The starting design was a nanobody directed at an HTH luxR-type domain-containing protein from Bacillales, and it had no reliably defined position on that target. All structures and binding outcomes described here were computed from modeled complexes of target and binder, rather than measured.

Target sequence: MYLKENDFTHKPLLTKREREVFELLVQDKTTKEIAQELFISEKTVRNHISNAMQKLGVKGRSQAVVELLRMGELKL

Starting nanobody: EVQLVESGGGVVQPGGSLRLSCAASGFTFDDFPMSWVRQAPGKGPEWVSAINDDSSLIYYADSVKGRFTISRDNSKNTLYLQMNSLRPEDTALYYCAKDVTRKDLDPKGISSQGTLVTVSS

Predicted structure:
């Protein structure tokens, strides 16, 4: 254990846009609803989800939600 | 750094037309929605029009529907507003805004000077 744990403990894993997308996913919003609410294309919504899943090393968006909640990166 | 530079404003008679441009730099233009916001003398800012990243979703304020057309050219990092059938009440400082959601309209947070449109006989 280091003398002081990593002082950079709050380096965000998700970009602001990725967080907004996942916050809406936990509200059971569809990709189309998320796109309309954030005023971006469905393709861009899917890109944000895919980028987050790559960062987490998971294969599905439900698994991504669970991991983000477990890590404290996402809140209900 | 994000830079937005508006141009195309001027003085025009009622019924006239103008085309505004907004040159963007310092961010990936293609990934973000863009908006036109105007501020008339003595009034708060008004969200005039918005266009999403790929132009598949477009919003207009009721006061400009049918007269104004928003567009973007992602290859040139440029946002446009075609204004037709201009009225004296369209007189305002017009500026563009990056990444505006319905909840995040904050024209004061955008480093831009705007372009002045005056509709007067």
């Amino acid at each position: 254990m280091y003398l002081k744990e990593n002082d950079f403990t709050h380096k965000p894993l998700l970009t602001k846009r990725e967080r907004e997308v996942f916050e809406l996913l936990v509200q059971d919003k569809t990709t189309k609803e998320i796109a309309q609410e954030l005023f971006i294309s469905e393709k861009t919504v899917r890109n944000h989800i895919s980028n987050a899943m790559q960062k987490l090393g998971v294969k599905g968006r439900s698994q991504a939600v669970v991991e983000l909640l477990r890590m404290g990166e996402l809140k209900l | 750094e994000v830079q937005l530079v508006e141009s195309g404003g001027g003085v025009v008679q009622p019924g006239g037309s103008l085309r505004l441009s907004c040159a963007a730099s310092g961010f990936t233009f293609d990934d973000f929605p863009m908006s036109w916001v105007r501020q008339a003398p003595g009034k708060g800012p008004e969200w005039v029009s918005a266009i999403n990243d790929d132009s598949s979703l477009i919003y207009y304020a009721d006061s400009v529907k049918g007269r104004f057309t928003i567009s973007r050219d992602n290859s040139k990092n440029t946002l446009y507003l075609q204004m037709n059938s201009l009225r004296p009440e369209d007189t305002a400082l017009y500026y563009c805004a990056k990444d505006v959601t319905r909840k995040d309209l904050d024209p004061k947070g955008i480093s831009s000077q705007g372009t002045l449109v005056t509709v007067s006989s």

Residues are numbered sequentially along each chain, not by an antibody scheme. Each candidate was made from, and compared with, the best design so far, called the reference. All edits were in the binder, in or beside its recognition loops CDR1, CDR2 and CDR3.

## Candidate 1

With N to V at position 52 and D to I at position 53, predicted affinity was lower. These edits replaced polar CDR2 side chains with branched hydrocarbons. Neither design could be placed reliably, so contacts could not explain the loss.

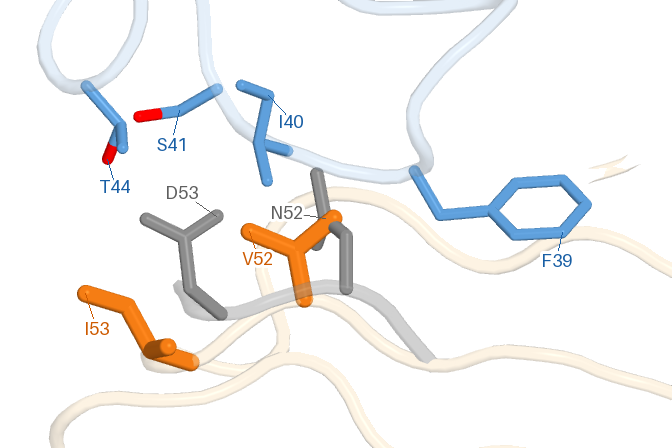
N to V at position 52 and D to I at position 53, with old side chains gray, new ones orange, and target F39, I40, S41 and T44 blue. These views use one predicted model apiece and draw its polar contacts as dashes; the discussion ignores those that don't recur across predictions.

## Candidate 2

L to G at position 57 and T to L at position 101 left predicted affinity about the same. CDR2 lost a hydrophobic side chain and CDR3 gained one, but the binder's placement remained uncertain. Neither edit was kept.

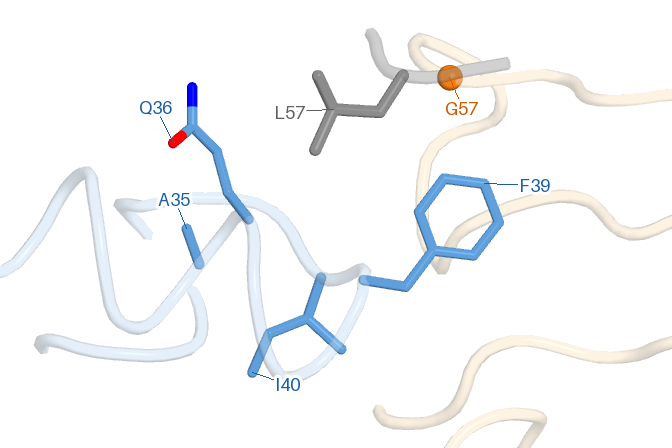
L to G at position 57, with target A35, Q36, F39 and I40.

## Candidate 3

A to W at position 50, N to Y at position 52 and I to W at position 58 were expected to reduce affinity. Aromatic rings can bury considerable surface, but adding them around CDR2 produced no well-defined interface.

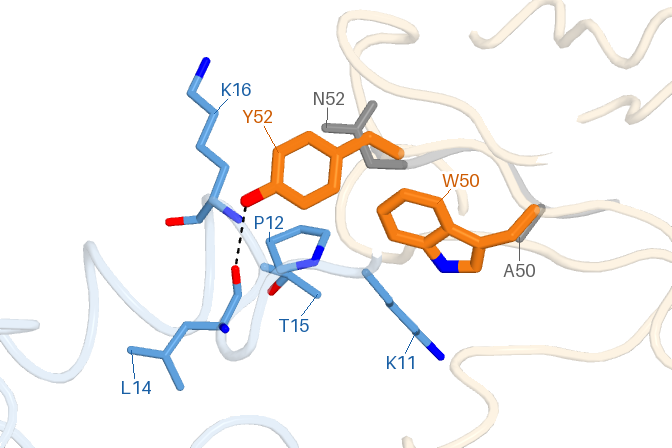
A to W at position 50 and N to Y at position 52 near target K11, P12 and L14, with the old binder overlaid on the new pose.

## Candidate 4

After D to M at position 53, D to T at position 54 and L to Y at position 57, predicted affinity fell. CDR2 shed negative charge and gained a ring, with no dependable contacts before or after.

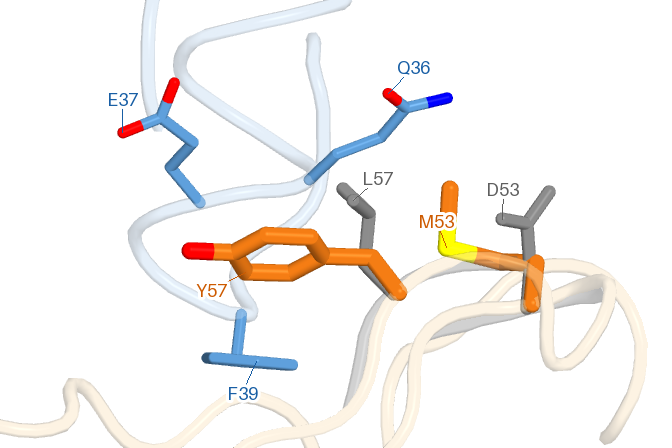
D to M at position 53 and L to Y at position 57 near target Q36, E37 and F39, with the old binder overlaid on the new pose.

## Candidate 5

A to Y at position 50 and N to H at position 52 were predicted to diminish binding. As in candidate 3, larger side chains may have crowded the start of CDR2, although the complex was too uncertain to confirm this.

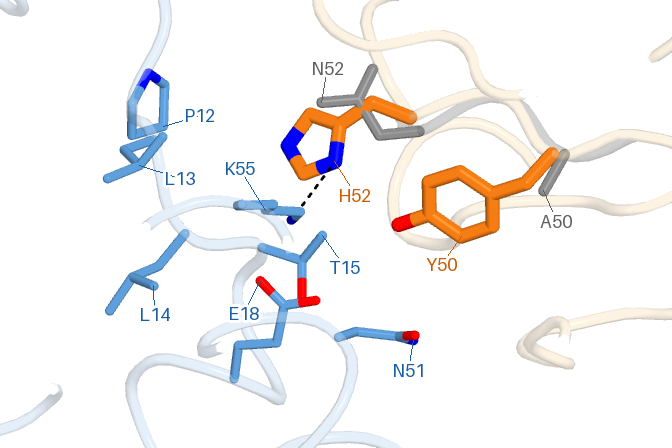
A to Y at position 50 and N to H at position 52 near target L13, L14 and E18, with the old binder overlaid on the new pose.

## Candidate 6

Pairing P to Q at position 33 with L to Y at position 57 lowered predicted affinity. Proline restricts the backbone, so its removal may have loosened CDR1, but its effect could not be separated from that of the tyrosine.

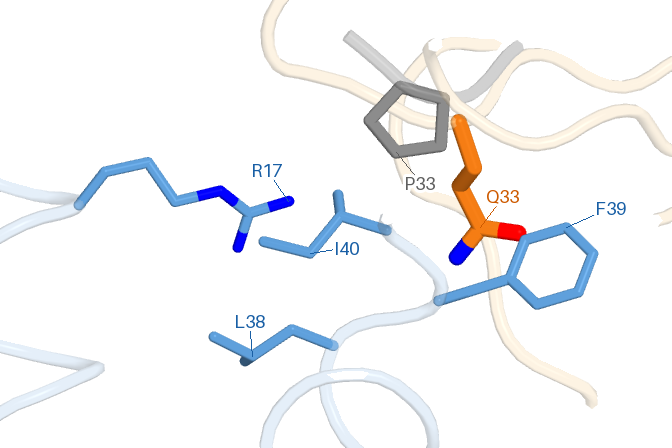
P to Q at position 33, with target R17, L38, F39 and I40.

## Candidate 7

With I to F at position 51 and N to S at position 52, predicted affinity was essentially unchanged. The binder did settle into a defined position, where its F51 grazed target F39 and its S52 rested against target I40, both in a target loop. These contacts brought no evident advantage, and the starting design remained the reference.

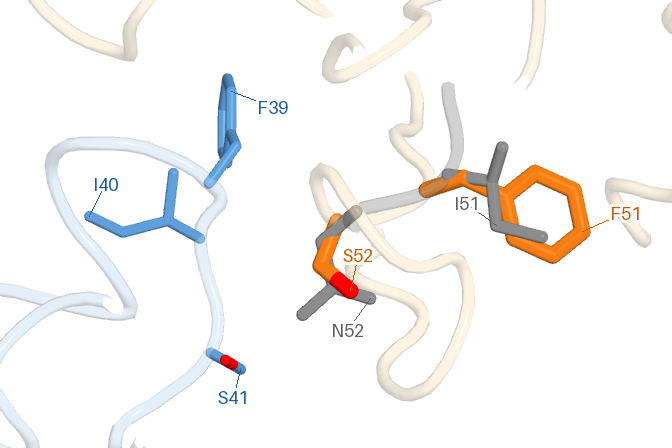
I to F at position 51 and N to S at position 52, with target F39, I40 and S41.

## Candidate 8

P to T at position 33, D to Y at position 53 and L to T at position 57 were expected to reduce affinity. Each introduced a hydroxyl group, but no trustworthy binding mode emerged to suggest partners for them.

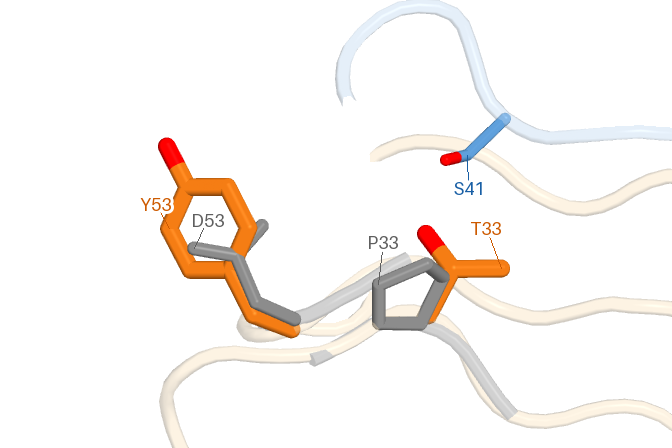
P to T at position 33 and D to Y at position 53 near target S41, with the old binder overlaid on the new pose.

## Candidate 9

For N to Y at position 52, D to N at position 54 and L to M at position 57, predicted affinity was lower. CDR2 became bulkier and less acidic, but its placement was unresolved, as was the cause of the decline.

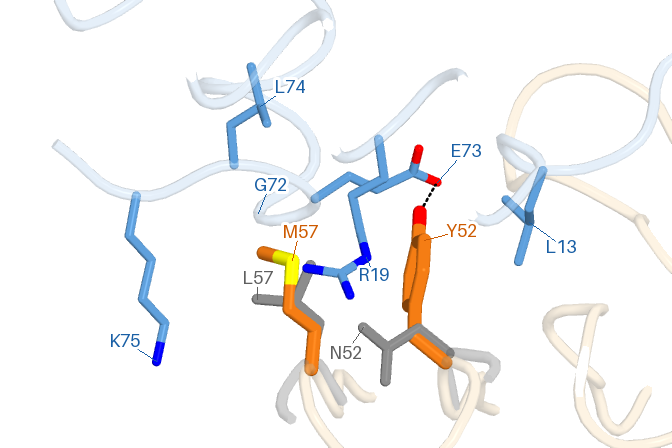
N to Y at position 52 and L to M at position 57 near target L13, R19 and L74, with the old binder overlaid on the new pose.

## Candidate 10

D to Q at position 31 and P to E at position 33 were predicted to diminish binding. They shifted a negative charge along CDR1 and removed its proline, again without yielding interpretable contacts.

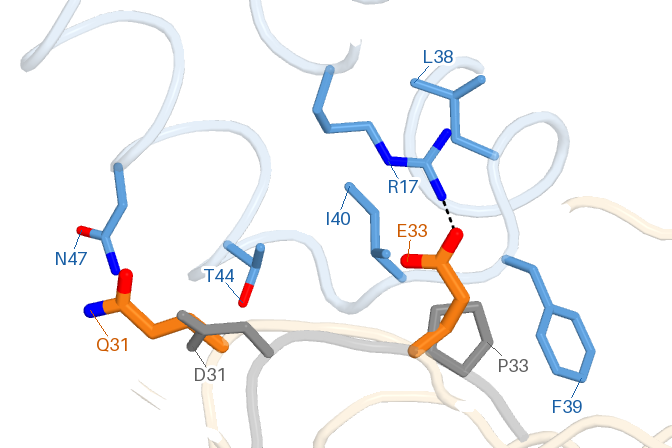
D to Q at position 31 and P to E at position 33, with target R17, F39, I40 and T44.

## Candidate 11

After D to S at position 30 and T to Y at position 101, predicted affinity rose. Neither S30 in CDR1 nor Y101 in CDR3 touched the target consistently, so the benefit may have been indirect, perhaps through loop shape. Both edits were carried forward.

The new reference had a defined interface. Binder P33, L57 and V100 gathered around target F39, binder F32 lay against target R17, and binder D53 formed hydrogen bonds with target S41 and T44.

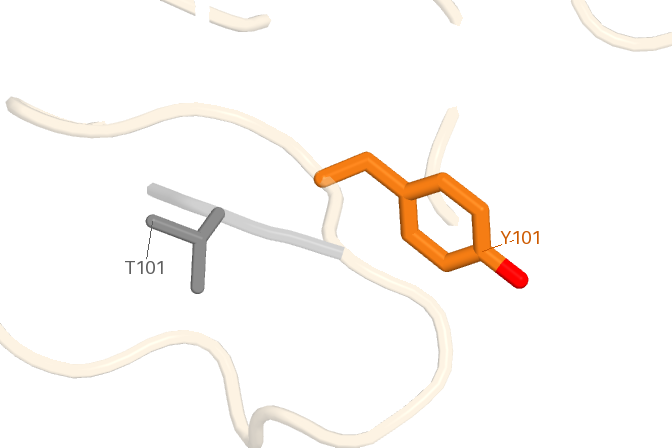
T to Y at position 101, with the old binder overlaid on the new pose and no target residue near enough to draw.

## Candidate 12

I to L at position 51 and D to K at position 53 lowered predicted affinity. Binder I51 had only brushed target F39, whereas D53 had packed against target I40 and hydrogen-bonded to S41, including its backbone, and to T44. Lysine's side chain cannot accept hydrogen bonds, making it the likelier reason that the binder lost its defined position.

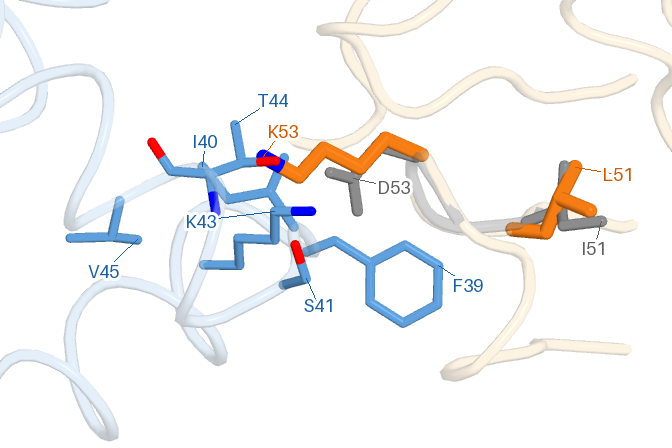
I to L at position 51 and D to K at position 53, overlaid on the reference pose near target F39, I40, S41 and T44.

## Candidate 13

D to N at position 31 and D to G at position 99 were expected to reduce affinity. Both aspartates had made glancing contact with target R17, and D31 also with target I40, T44 and H48. Placement became uncertain, possibly because attraction to the arginine weakened or glycine loosened CDR3.

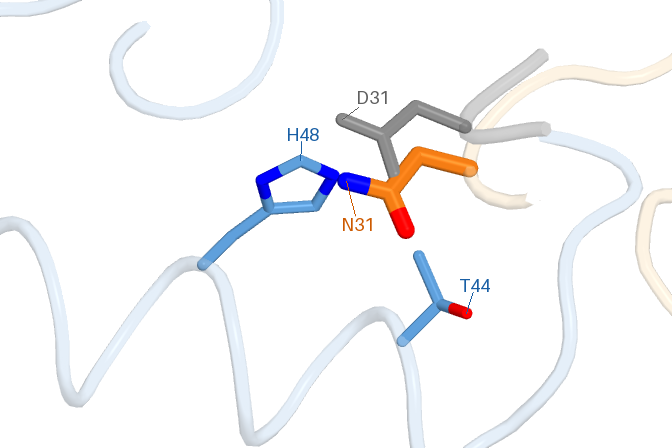
D to N at position 31, with target T44 and H48.

## Candidate 14

With P to V at position 33 and L to F at position 57, predicted affinity fell sharply. Binder P33 had fitted against target F39 and I40, and L57 against F39. The replacements were also hydrophobic, yet the binder could no longer be placed reliably, suggesting that shape or backbone rigidity mattered too.

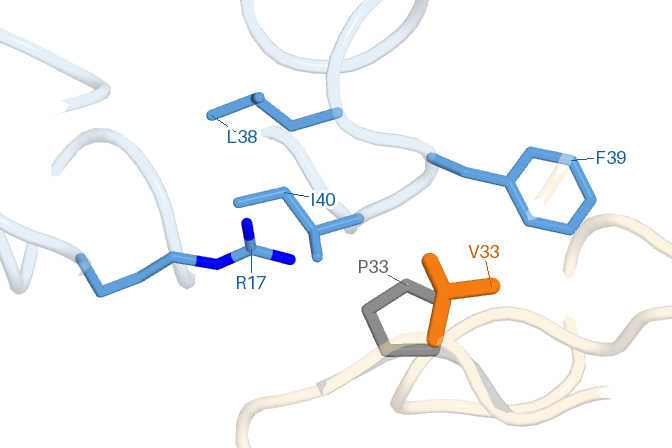
P to V at position 33, overlaid on the reference pose near target R17, L38, F39 and I40.

## Candidate 15

F to Y at position 32 and P to T at position 33 were predicted to diminish binding greatly. The contacts of binder F32 with target R17, and of P33 with target F39 and I40, gave way to an ill-defined complex. Threonine may have been too flexible or poorly shaped to replace proline, though the edits were not tested separately.

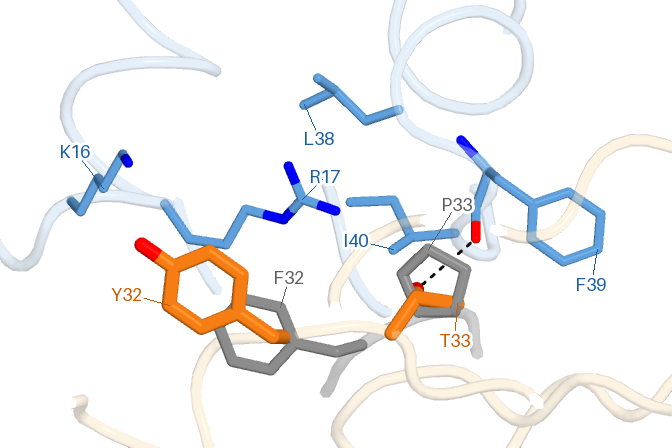
F to Y at position 32 and P to T at position 33, with target R17, F39 and I40.

## Candidate 16

For D to M at position 31 and L to M at position 57, predicted affinity was much higher. Where D31 had skimmed the surface, M31 lay along the target helix at T44, N47 and H48. Binder M57 retained leucine's contact with target F39 and also reached I40. Methionine's flexible, unbranched chain plausibly adapted well to both surfaces.

Elsewhere, binder Y101 gained packing against target L38 and F39, and P33 against target R17, while binder V100 lost its contact with F39. The gain could not be assigned to either edit alone, and both entered the reference.

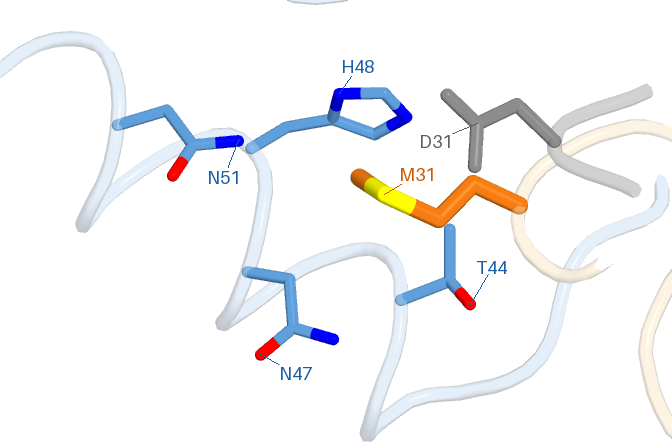
D to M at position 31, with target T44, N47, H48 and N51.

## Candidate 17

F to Y at position 32, A to V at position 50 and M to V at position 57 made little difference to predicted affinity. Binder Y32 still met target R17, and both valines kept contact with target F39. Position 57 lost target I40, and binder P33 lost target R17, suggesting that those contacts were dispensable or compensated for. The reference was retained.

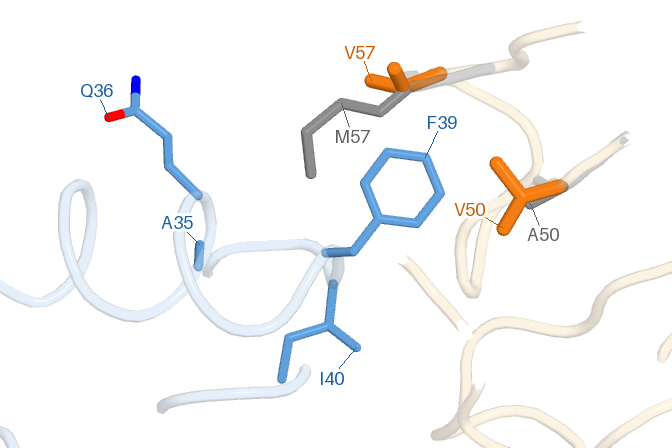
A to V at position 50 and M to V at position 57, with target A35, Q36, F39 and I40.

## Candidate 18

I to L at position 51 and D to S at position 99 were expected to reduce affinity markedly. Leucine kept isoleucine's marginal contact with target F39. In this reference, however, D99 formed a salt bridge with target R17, whereas the short, neutral serine made no persistent contact. Binder Y101 also lost its packing against target F39. The missing charge pair was the most plausible cause.

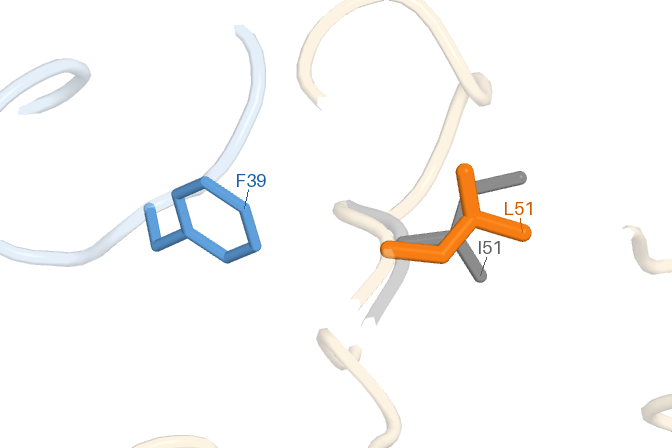
I to L at position 51, with target F39.

## Candidate 19

M to R at position 57, P to I at position 107 and G to P at position 109 were predicted to boost binding. Binder R57 gave up methionine's contact with target I40 but packed against Q36 and F39 and hydrogen-bonded to the backbone of A35 and Q36. Arginine probably suited this helix end because its long stem could pack while its charged tip reached backbone carbonyls. I107 and P109, like their predecessors in CDR3, made no lasting target contact, though they may have shaped the loop. All three edits were kept.

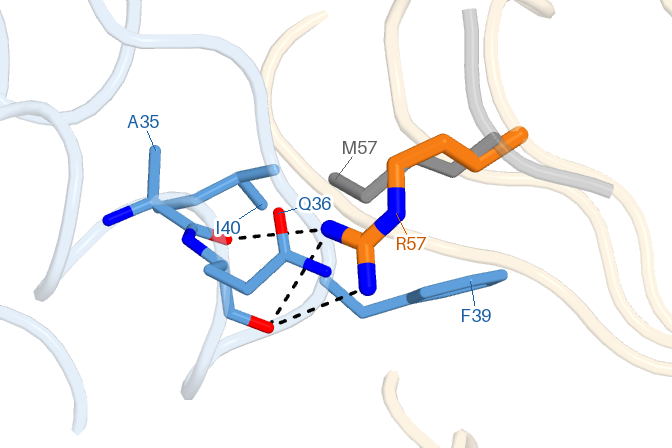
M to R at position 57, with target A35, Q36, F39 and I40.

## Final design and target preferences

Candidate 19 was the best design overall, with far higher predicted affinity than the start and an interface modeled with moderate confidence. It carried the new residues S30, M31, R57, Y101, I107 and P109.

Final nanobody: EVQLVESGGGVVQPGGSLRLSCAASGFTFSMFPMSWVRQAPGKGPEWVSAINDDSSRIYYADSVKGRFTISRDNSKNTLYLQMNSLRPEDTALYYCAKDVYRKDLDIKPISSQGTLVTVSS

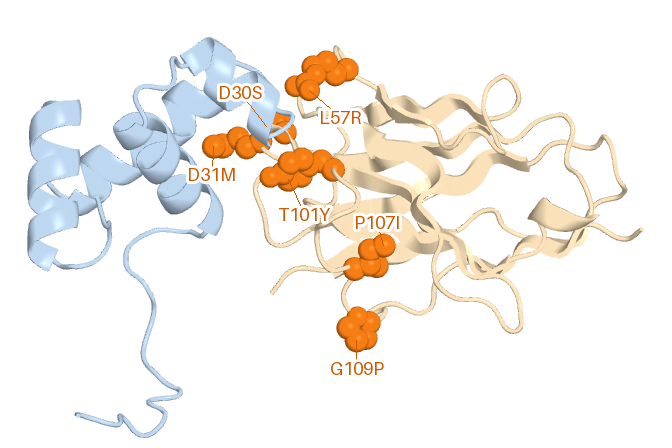
The whole final complex, with the target pale blue, the binder pale orange and side chains that differ from the start as orange spheres.

The predictions favored a binder that enclosed the target's hydrophobic loop at F39 and I40. Binder P33 covered both residues, and A50, N52, R57 and Y101 surrounded F39. On the neighboring helices, they favored long side chains: methionine at position 31 against target T44, N47 and H48, and arginine at position 57 reaching the backbone of target A35 and Q36. Aspartates supplied the polar anchors, with binder D53 accepting hydrogen bonds from target S41 and T44, and D99 pairing with target R17, which also lay against the rings of binder F32 and Y101.

The predictions disfavored every candidate that replaced binder P33, D53 or D99, or put an aromatic ring at position 50, 52 or 57. Because edits always came in groups, these preferences remained inferences, but they pointed toward keeping the proline and both acidic anchors, and extending the interface with long, flexible side chains.